The target is a nuclear transport factor 2 family protein from Streptomyces, possibly a single domain of it, and the binder is an antibody Fv. All structures and binding outcomes here are computed, not measured.

Target: MNDLLDLRRLVETYALAVDRKDRDLLGEVFTPDARLVVHRADGTVGRERTSAQERAQILDELAAFRHTFHLVGNHLADVDGSTATGVVYCLAHHYDADPRGSVDLVIPVRYEDDYVRTADGWRIAARTVHLLWHERRTYPAAGT

Starting design: VH: EVQLLESGGGLVQPGGSLRLSCAASGFYFSFYYMNWVRQAPGKGLEWVSSISQRSNLIYYADSVKGRFTISRDNSKNTLYLQMNSLRAEDTAVYYCAGYEVLFYDIVWGQGTTVTVSS VL: DIQMTQSPSSLSASVGDRVTITCRSSQRVGYELNWYQQKPGKAPKLLIFVASKLDSGVPSRFRGSGSETDFTLTISGLQPEDSATYYCQQTKSWRWTFGGGTKVEIK

In silico complex, binder last:
């Protein structure tokens, strides 16, 4: 029971770290050699990251947006001793604005995770990121 | 229509300076990682420099580091390349190119010619 | 930097031929590889992105394949308008690198 809550906290901590652009917090979520890879709905494999430095590049990419918002939804986890697997549903918003208007790039995401228990708690050992589709929402400037 | 339009090329003497501009329209410029790529006469494509969306990551080819400065102004949808201490080997067509990393969308300009000659 | 080695440097073929161009990277790039067509005096035109996806409007006679370090561009049924120089490019690194180019000529 505590393991499932701890794993939920772990995956929500990832969302917080990327939205805050917090490099140290992001590093605490993963094992040192954790593999993070992006898959698209058509089965093509995108960027793969296997070090803390490579994974931190996510923060630089997301810094392009005025705000990001990773809403963690469903989390199905299966614990087996000191290891676990999980599936996470995330709705990711990427927002930018200027005086002429704003844009929100919305991506439904599914994570497929492998977790390991360490002396300092649970960590993500592998994450596959499935970008399922996207929608670009545009809004005119306020007052027009 | 998606467009990148370079300007500011011309003839300049060795040791001189030149500032290139690249004006973007038809897409959300601030979502794009921007690049300068050059092509010397009869040669292949050579990456020159890149700048992230909010200018927090900047990279240069070794051949131009210390002499060229990339910058961008997202409020004007414009990318710049300040070229100082120009050399004959900097003679090329200079292209700007935009890259959107989430969906791999790439946009190219038509190029502006820089000639470094006495 | 990730070095891109493209082969052959030039080739000559007849209309209707099948031609193959290869590109090797010095490090793994996953699927982050583009192919371009460039005609004299023109900007590079994207043909293939993420190793195998055709850009909008690109004829189906162009096909990209491969992953990691070894990539191939195939033109099946070569046409006169395919006379051009072709480049591969990796996008794995923020420091882009290009292959040396393959000039395709029609006999």
């Amino acid at each position: 029971m505590n393991d499932l809550l701890d794993l939920r906290r772990l995956v929500e901590t990832y969302a917080l770290a990327v939205d805050r652009k917090d490099r140290d917090l992001l590093g605490e979520v993963f094992t040192p050699d954790a593999r993070l890879v992006v898959h698209r709905a058509d089965g093509t494999v995108g960027r793969e990251r296997t070090s803390a430095q490579e994974r931190a590049q996510i923060l630089d990419e997301l810094a392009a947006f005025r705000h990001t918002f990773h809403l963690v939804g469903n989390h199905l986890a299966d614990v087996d001793g000191s290891t676990a697997t999980g599936v996470v549903y995330c709705l990711a918003h990427h927002y930018d604005a200027d005086p002429r208007g704003s844009v929100d790039l919305v991506i439904p995401v599914r994570y497929e995770d492998d977790y390991v228990r360490t002396a300092d708690g649970w960590r993500i050992a592998a994450r596959t990121v499935h970008l399922l589709w996207h929608e670009r929402r545009t809004y005119p400037a306020a007052g027009t | 229509e998606v467009q990148l339009l370079e300007s500011g090329g011309g003839l300049v003497q060795p040791g001189g300076s030149l500032r290139l501009s690249c004006a973007a329209s038809g897409f959300y410029f601030s979502f794009y990682y921007m690049n300068w790529v050059r092509q010397a006469p009869g040669k292949g494509l050579e990456w020159v420099s890149s700048i992230s969306q909010r200018s927090n990551l900047i990279y240069y080819a070794d051949s131009v580091k210390g002499r060229f400065t990339i910058s961008r102004d997202n409020s004007k949808n414009t990318l710049y390349l300040q070229m100082n201490s120009l050399r004959a080997e900097d003679t090329a067509v200079y292209y700007c190119a935009g890259y959107e990393v989430l969906f791999y969308d790439i946009v190219w300009g038509q190029g502006t010619t820089v000639t470094v000659s006495s | 930097d990730i070095q891109m080695t493209q082969s052959p440097s030039s080739l000559s073929a007849s209309v209707g031929d099948r031609v193959t161009i290869t590109c090797r990277s010095s490090q793994r790039v996953g699927y982050e590889l583009n192919w371009y067509q460039q005609k004299p005096g023109k900007a590079p035109k994207l043909l293939i992105f993420v190793a195998s996806k055709l850009d909008s409007g690109v004829p189906s006679r162009f096909r990209g394949s491969g992953s990691e370090t070894d990539f191939t561009l195939t033109i099946s049924g070569l046409q006169p308008e395919d006379s051009a120089t072709y480049y591969c490019q990796q996008t794995k690194s923020w420091r882009w690198t290009f292959g040396g180019g393959t000039k395709v000529e029609i006999k």

Heavy and light chain residues carry the prefixes H: and L:, target residues have none, and numbering is sequential along each chain.

In the starting design, CDR-H1 rests on F65, V103 and R136, and CDR-H2 on helical D60 and A64. CDR-H3 spans a partly hydrophobic surface, with H:L102 on F65, H:F103 on I107 and H134, and H:Y104 on R40 and G46. The light chain lines the loop from V45 to E48, where L:E32 pairs with R47.

## Mutant 1

As far as predicted binding goes, H:L102E with L:E32T is detrimental. No reliable pose emerges, so new contacts are unknown. The pair puts a charge where CDR-H3 leucine lay against F65 and removes CDR-L1's salt bridge to R47; either could be responsible.

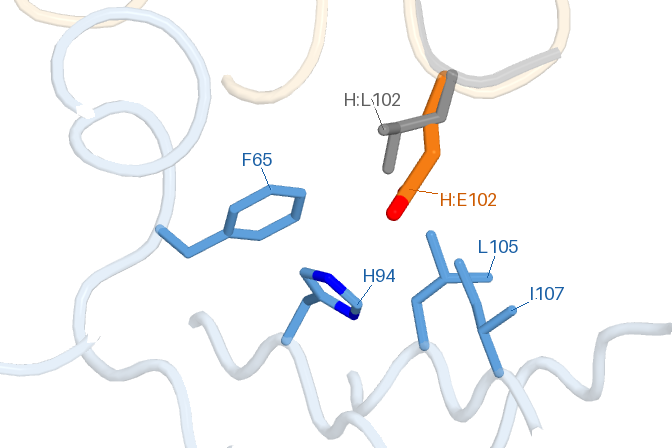
H:L102E near F65, H94, L105 and I107, laid onto the earlier pose, with the old side chain gray, the new one orange and target residues blue. Here and below, any dashes link polar atoms that lie close in one sampled model; the discussion ignores those that don't recur across predictions.

## Mutant 2

H:L57A with L:Y31F reduces predicted binding relative to the running best, the starting design. The mutant cannot be placed with confidence. Alanine shortens the CDR-H2 side chain that touched D60, while phenylalanine drops the hydroxyl from the ring on V45. Their effects cannot be separated.

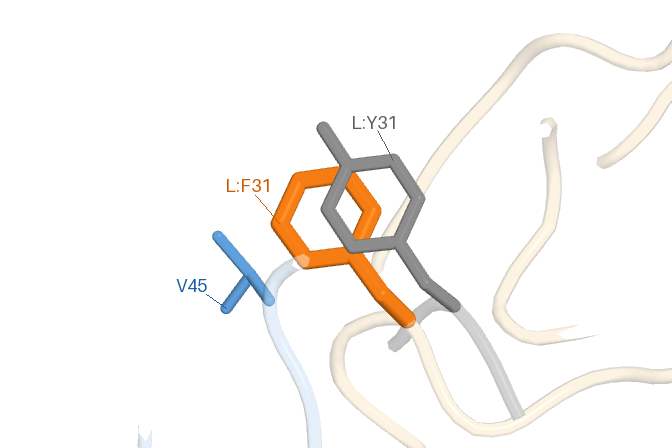
L:Y31F beside V45.

## Mutant 3

The mutant with H:N56Y and L:E32F is predicted to bind less strongly than the running best, and its pose is uncertain. H:N56 only grazed A63, whereas L:E32 paired with R47. As in mutant 1, losing that acid is a plausible but unisolated cause.

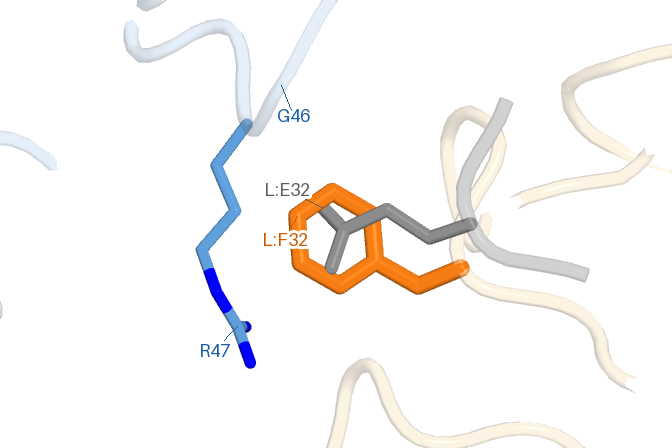
L:E32F beside G46 and R47.

## Mutant 4

The binder with H:R54S underperforms the running best in the prediction. This CDR-H2 arginine lay against A64, and the serine mutant has no dependable pose. The lone replacement suggests that the position needs length, positive charge or both.

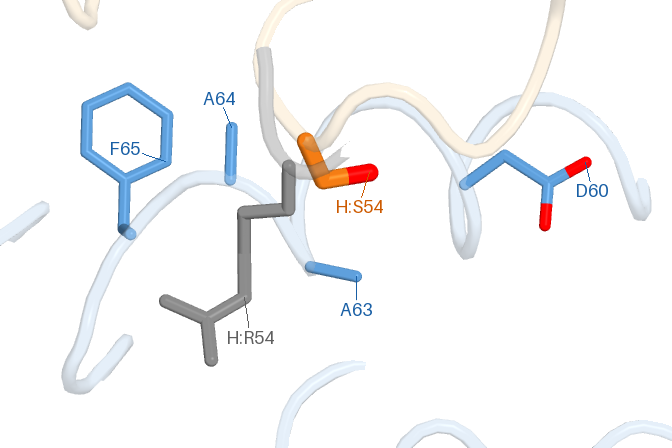
H:R54S near D60, A63, A64 and F65.

## Mutant 5

The binder is altered by H:L57Y, and its predicted grip tightens. Tyrosine keeps leucine's contact with D60 and extends to A63, while L:K92 gains contact with E54. The larger ring probably covers the helix better, consistent with the setback involving alanine here. H:Y57 enters the running best.

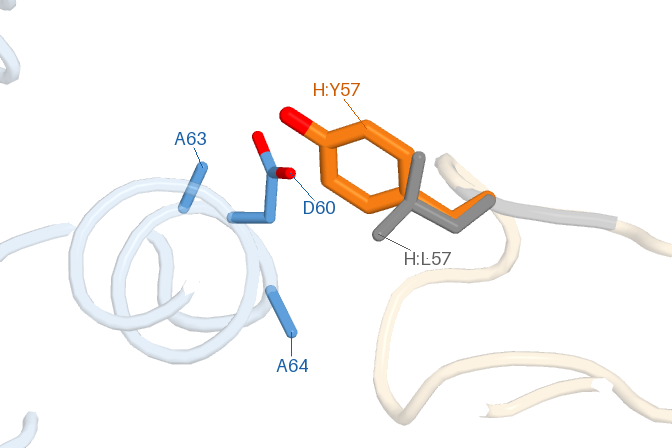
H:L57Y near D60, A63 and A64, with the old binder laid onto the new pose.

## Mutant 6

For predicted binding, H:Y104D with L:Y31R is beneficial. In CDR-H3, tyrosine lay across R40, G46 and R47 and hydrogen-bonded to the R47 backbone; aspartate instead forms a salt bridge with R47. L:R31 preserves the contact with V45. Charge pairing may outweigh the lost ring, though neither replacement is tested alone. Both are kept.

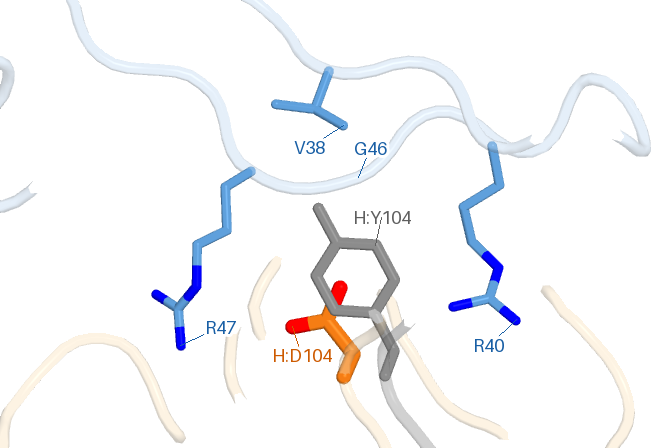
H:Y104D among V38, R40, G46 and R47.

## Mutant 7

Combining H:F31P, H:F103Q and H:D104Y sharply reduces predicted binding, and no trustworthy pose remains. H:F31 covered F65, V103 and L105, and H:F103 covered I107, L131 and H134. Both rings leave largely nonpolar patches just as the H:D104 bridge to R47 is undone, so the blame cannot be apportioned.

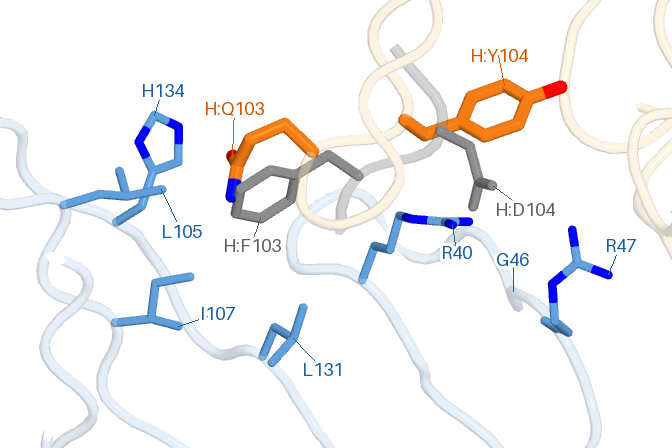
H:F103Q and H:D104Y near R40, R47, I107, L131 and H134.

## Mutant 8

With H:F31E and H:R54K, the mutant is expected to bind more strongly than the running best. Glutamate in CDR-H1 gives up V103 and L105 but stays on F65 and adds a salt bridge to R136, which may repay the lost packing. Lysine loses arginine's hydrogen bond to the A64 backbone yet retains the A64 contact and a salt bridge with D96, in keeping with a need for a long, basic side chain. Both carry forward.

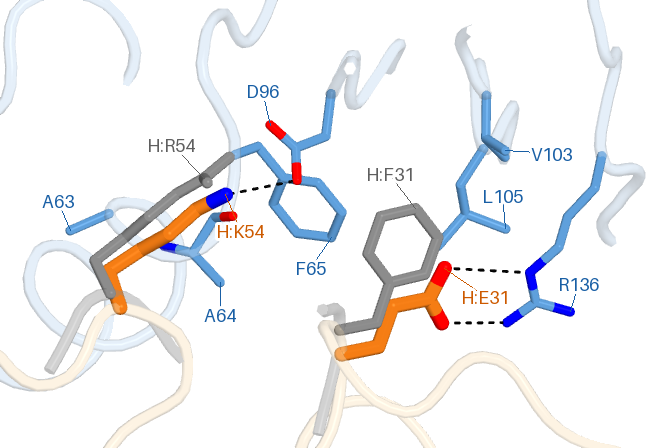
H:R54K and H:F31E near A64, F65, D96 and R136.

## Mutant 9

The binder with H:Y28K, H:Y99I and H:V101I falls far short of the running best in predicted binding. H:Y28 lay on V103 and R136; lysine merely brushes V103. H:Y99 packed against and hydrogen-bonded to R47, which its isoleucine replacement hardly reaches. H:I101 keeps valine's contacts with R47 and E61, making the lost tyrosines the likelier causes.

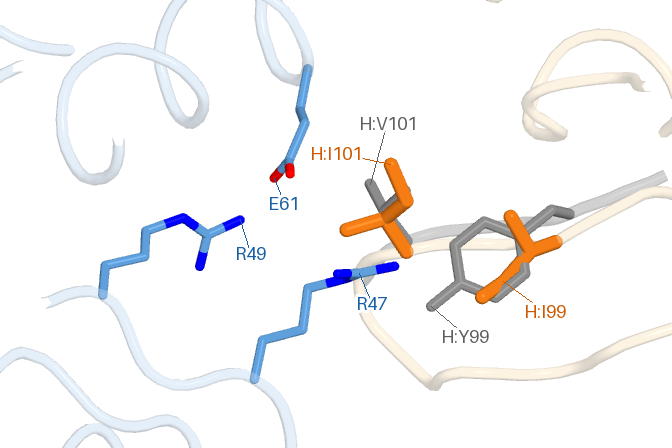
H:V101I and H:Y99I near R47, R49 and E61.

## Mutant 10

The binder receives H:V101P, L:G30N and L:E32D, and its modelled grip tightens. Proline stays on E61 but leaves R47, and the shorter L:D32 loses its R47 salt bridge in this model. However, L:N30 hydrogen-bonds to E54 and the E48 backbone, where glycine had no stable contact, and L:R31 gains a bond to the G46 backbone. These bonds may compensate, so the bridge from L:32 appears dispensable in this setting. All three replacements are retained.

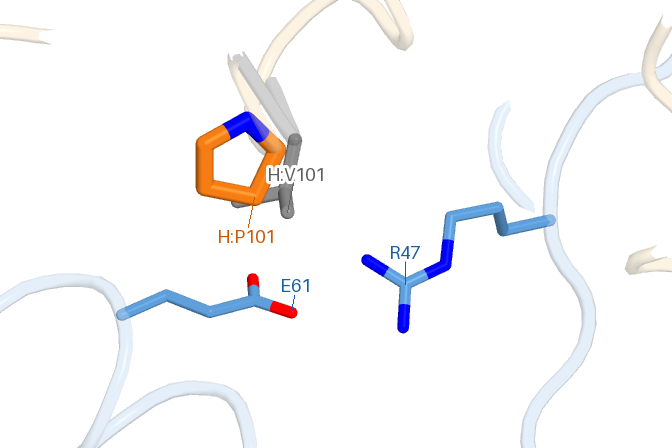
H:V101P beside R47 and E61.

## Mutant 11

As far as computed binding goes, the combination of H:Y33F, H:Q53Y and H:F103I is strongly detrimental. H:F33 loses tyrosine's faint contact with D60 and E61. H:Y53 extends from A64 to E61 and A63, although H:K54 leaves A64. H:I103 keeps H134 but loses I107, L131 and a backbone hydrogen bond to R40. As with glutamine in mutant 7, the missing ring at H:103 is a reasonable suspect.

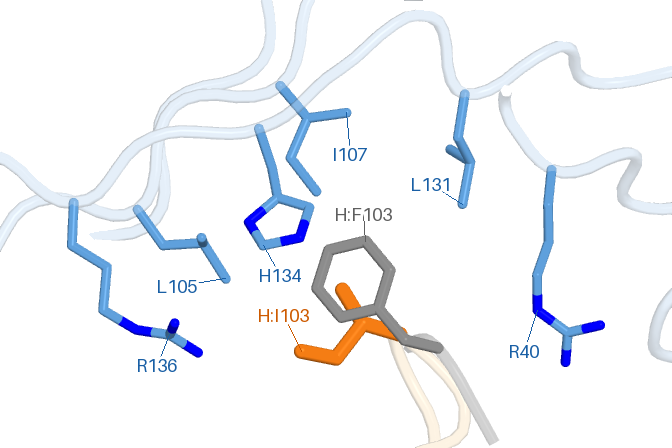
H:F103I near R40, I107, L131 and H134.

## Mutant 12

Relative to the running best, L:N30D with L:R31K greatly reduces predicted binding. Aspartate forfeits asparagine's hydrogen bonds and sets a negative charge beside E54. Lysine makes no lasting contact, whereas arginine bonded to the V45 and G46 backbone. Though chemically conservative, both replacements probably disrupt hydrogen bonding: aspartate lacks the amide donor, and lysine lacks the branched guanidinium group.

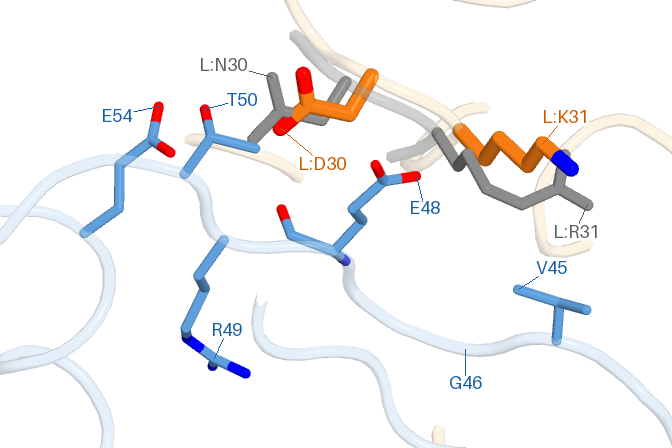
L:N30D and L:R31K near V45, G46, E48 and E54.

## Mutant 13

The mutant with H:D104G and L:R31E is predicted to bind far less strongly than the running best. Glycine abandons aspartate's salt bridges to R40 and R47, and H:Y99 loses its R47 hydrogen bond. L:E31 touches T44 and still bonds to the V45 backbone, but not to G46. Leaving the arginines without this acid seems costly, though the light chain replacement may contribute.

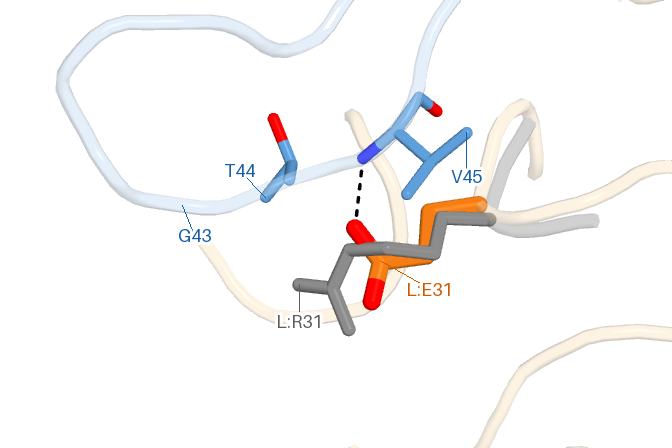
L:R31E near G43, T44 and V45, with the old binder laid onto the new pose.

## Mutant 14

The binder with L:K53N and L:T91D is predicted to outbind the running best. In CDR-L2, asparagine stays on T44 and trades lysine's salt bridge with D42 for a hydrogen bond to the V45 backbone. In CDR-L3, where threonine had no consistent contact, aspartate engages R47 through a salt bridge and a backbone hydrogen bond. Further acid around R47 plausibly helps, but its share is unresolved. Both are kept.

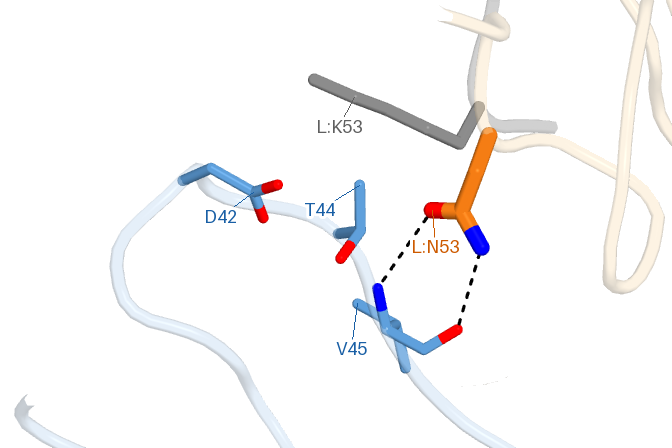
L:K53N near D42, T44 and V45.

## The resulting design

Mutant 14 is the best design overall, with a confidently modelled interface and far better predicted binding than the start. It carries H:F31E, H:R54K, H:L57Y, H:V101P, H:Y104D, L:G30N, L:Y31R, L:E32D, L:T91D and L:K53N.

Final design: VH: EVQLLESGGGLVQPGGSLRLSCAASGFYFSEYYMNWVRQAPGKGLEWVSSISQKSNYIYYADSVKGRFTISRDNSKNTLYLQMNSLRAEDTAVYYCAGYEPLFDDIVWGQGTTVTVSS VL: DIQMTQSPSSLSASVGDRVTITCRSSQRVNRDLNWYQQKPGKAPKLLIFVASNLDSGVPSRFRGSGSETDFTLTISGLQPEDSATYYCQQDKSWRWTFGGGTKVEIK

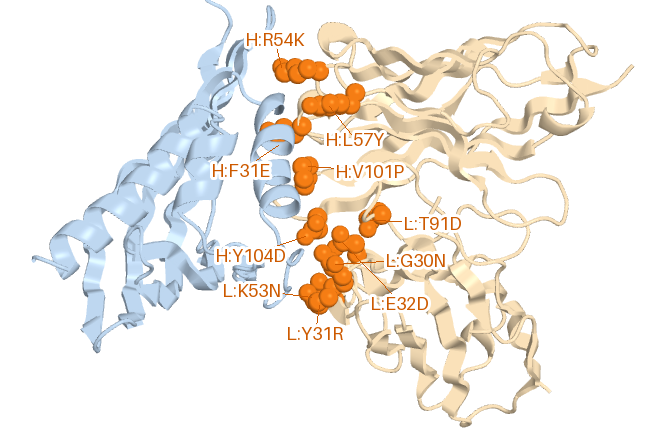
The final complex, with the target pale blue, the binder pale orange and side chains that differ from the start as orange spheres.

The predictions favor acids facing the target's arginines: H:D104 at R40 and R47, L:D91 and L:D32 at R47 (the latter bridges it in the final model), and H:E31 at R136. They favor a long, basic residue at H:54 near D96, and hydrogen-bond donors along the stretch from V45 to E48, supplied by L:N30, L:R31 and L:N53. Packing comes from H:Y57 on D60, H:Y28 on V103 and R136, H:Y99 on R47, H:L102 on F65 and H:F103 on L131 and H134.

The predictions disfavor serine at H:54, removing the rings at H:28, H:99 and H:103, neutralizing H:104, placing an acid at L:30 beside E54, and substituting lysine or glutamate for L:R31. Only H:R54S and H:L57Y are tested alone, so the other preferences are inferred from combined replacements.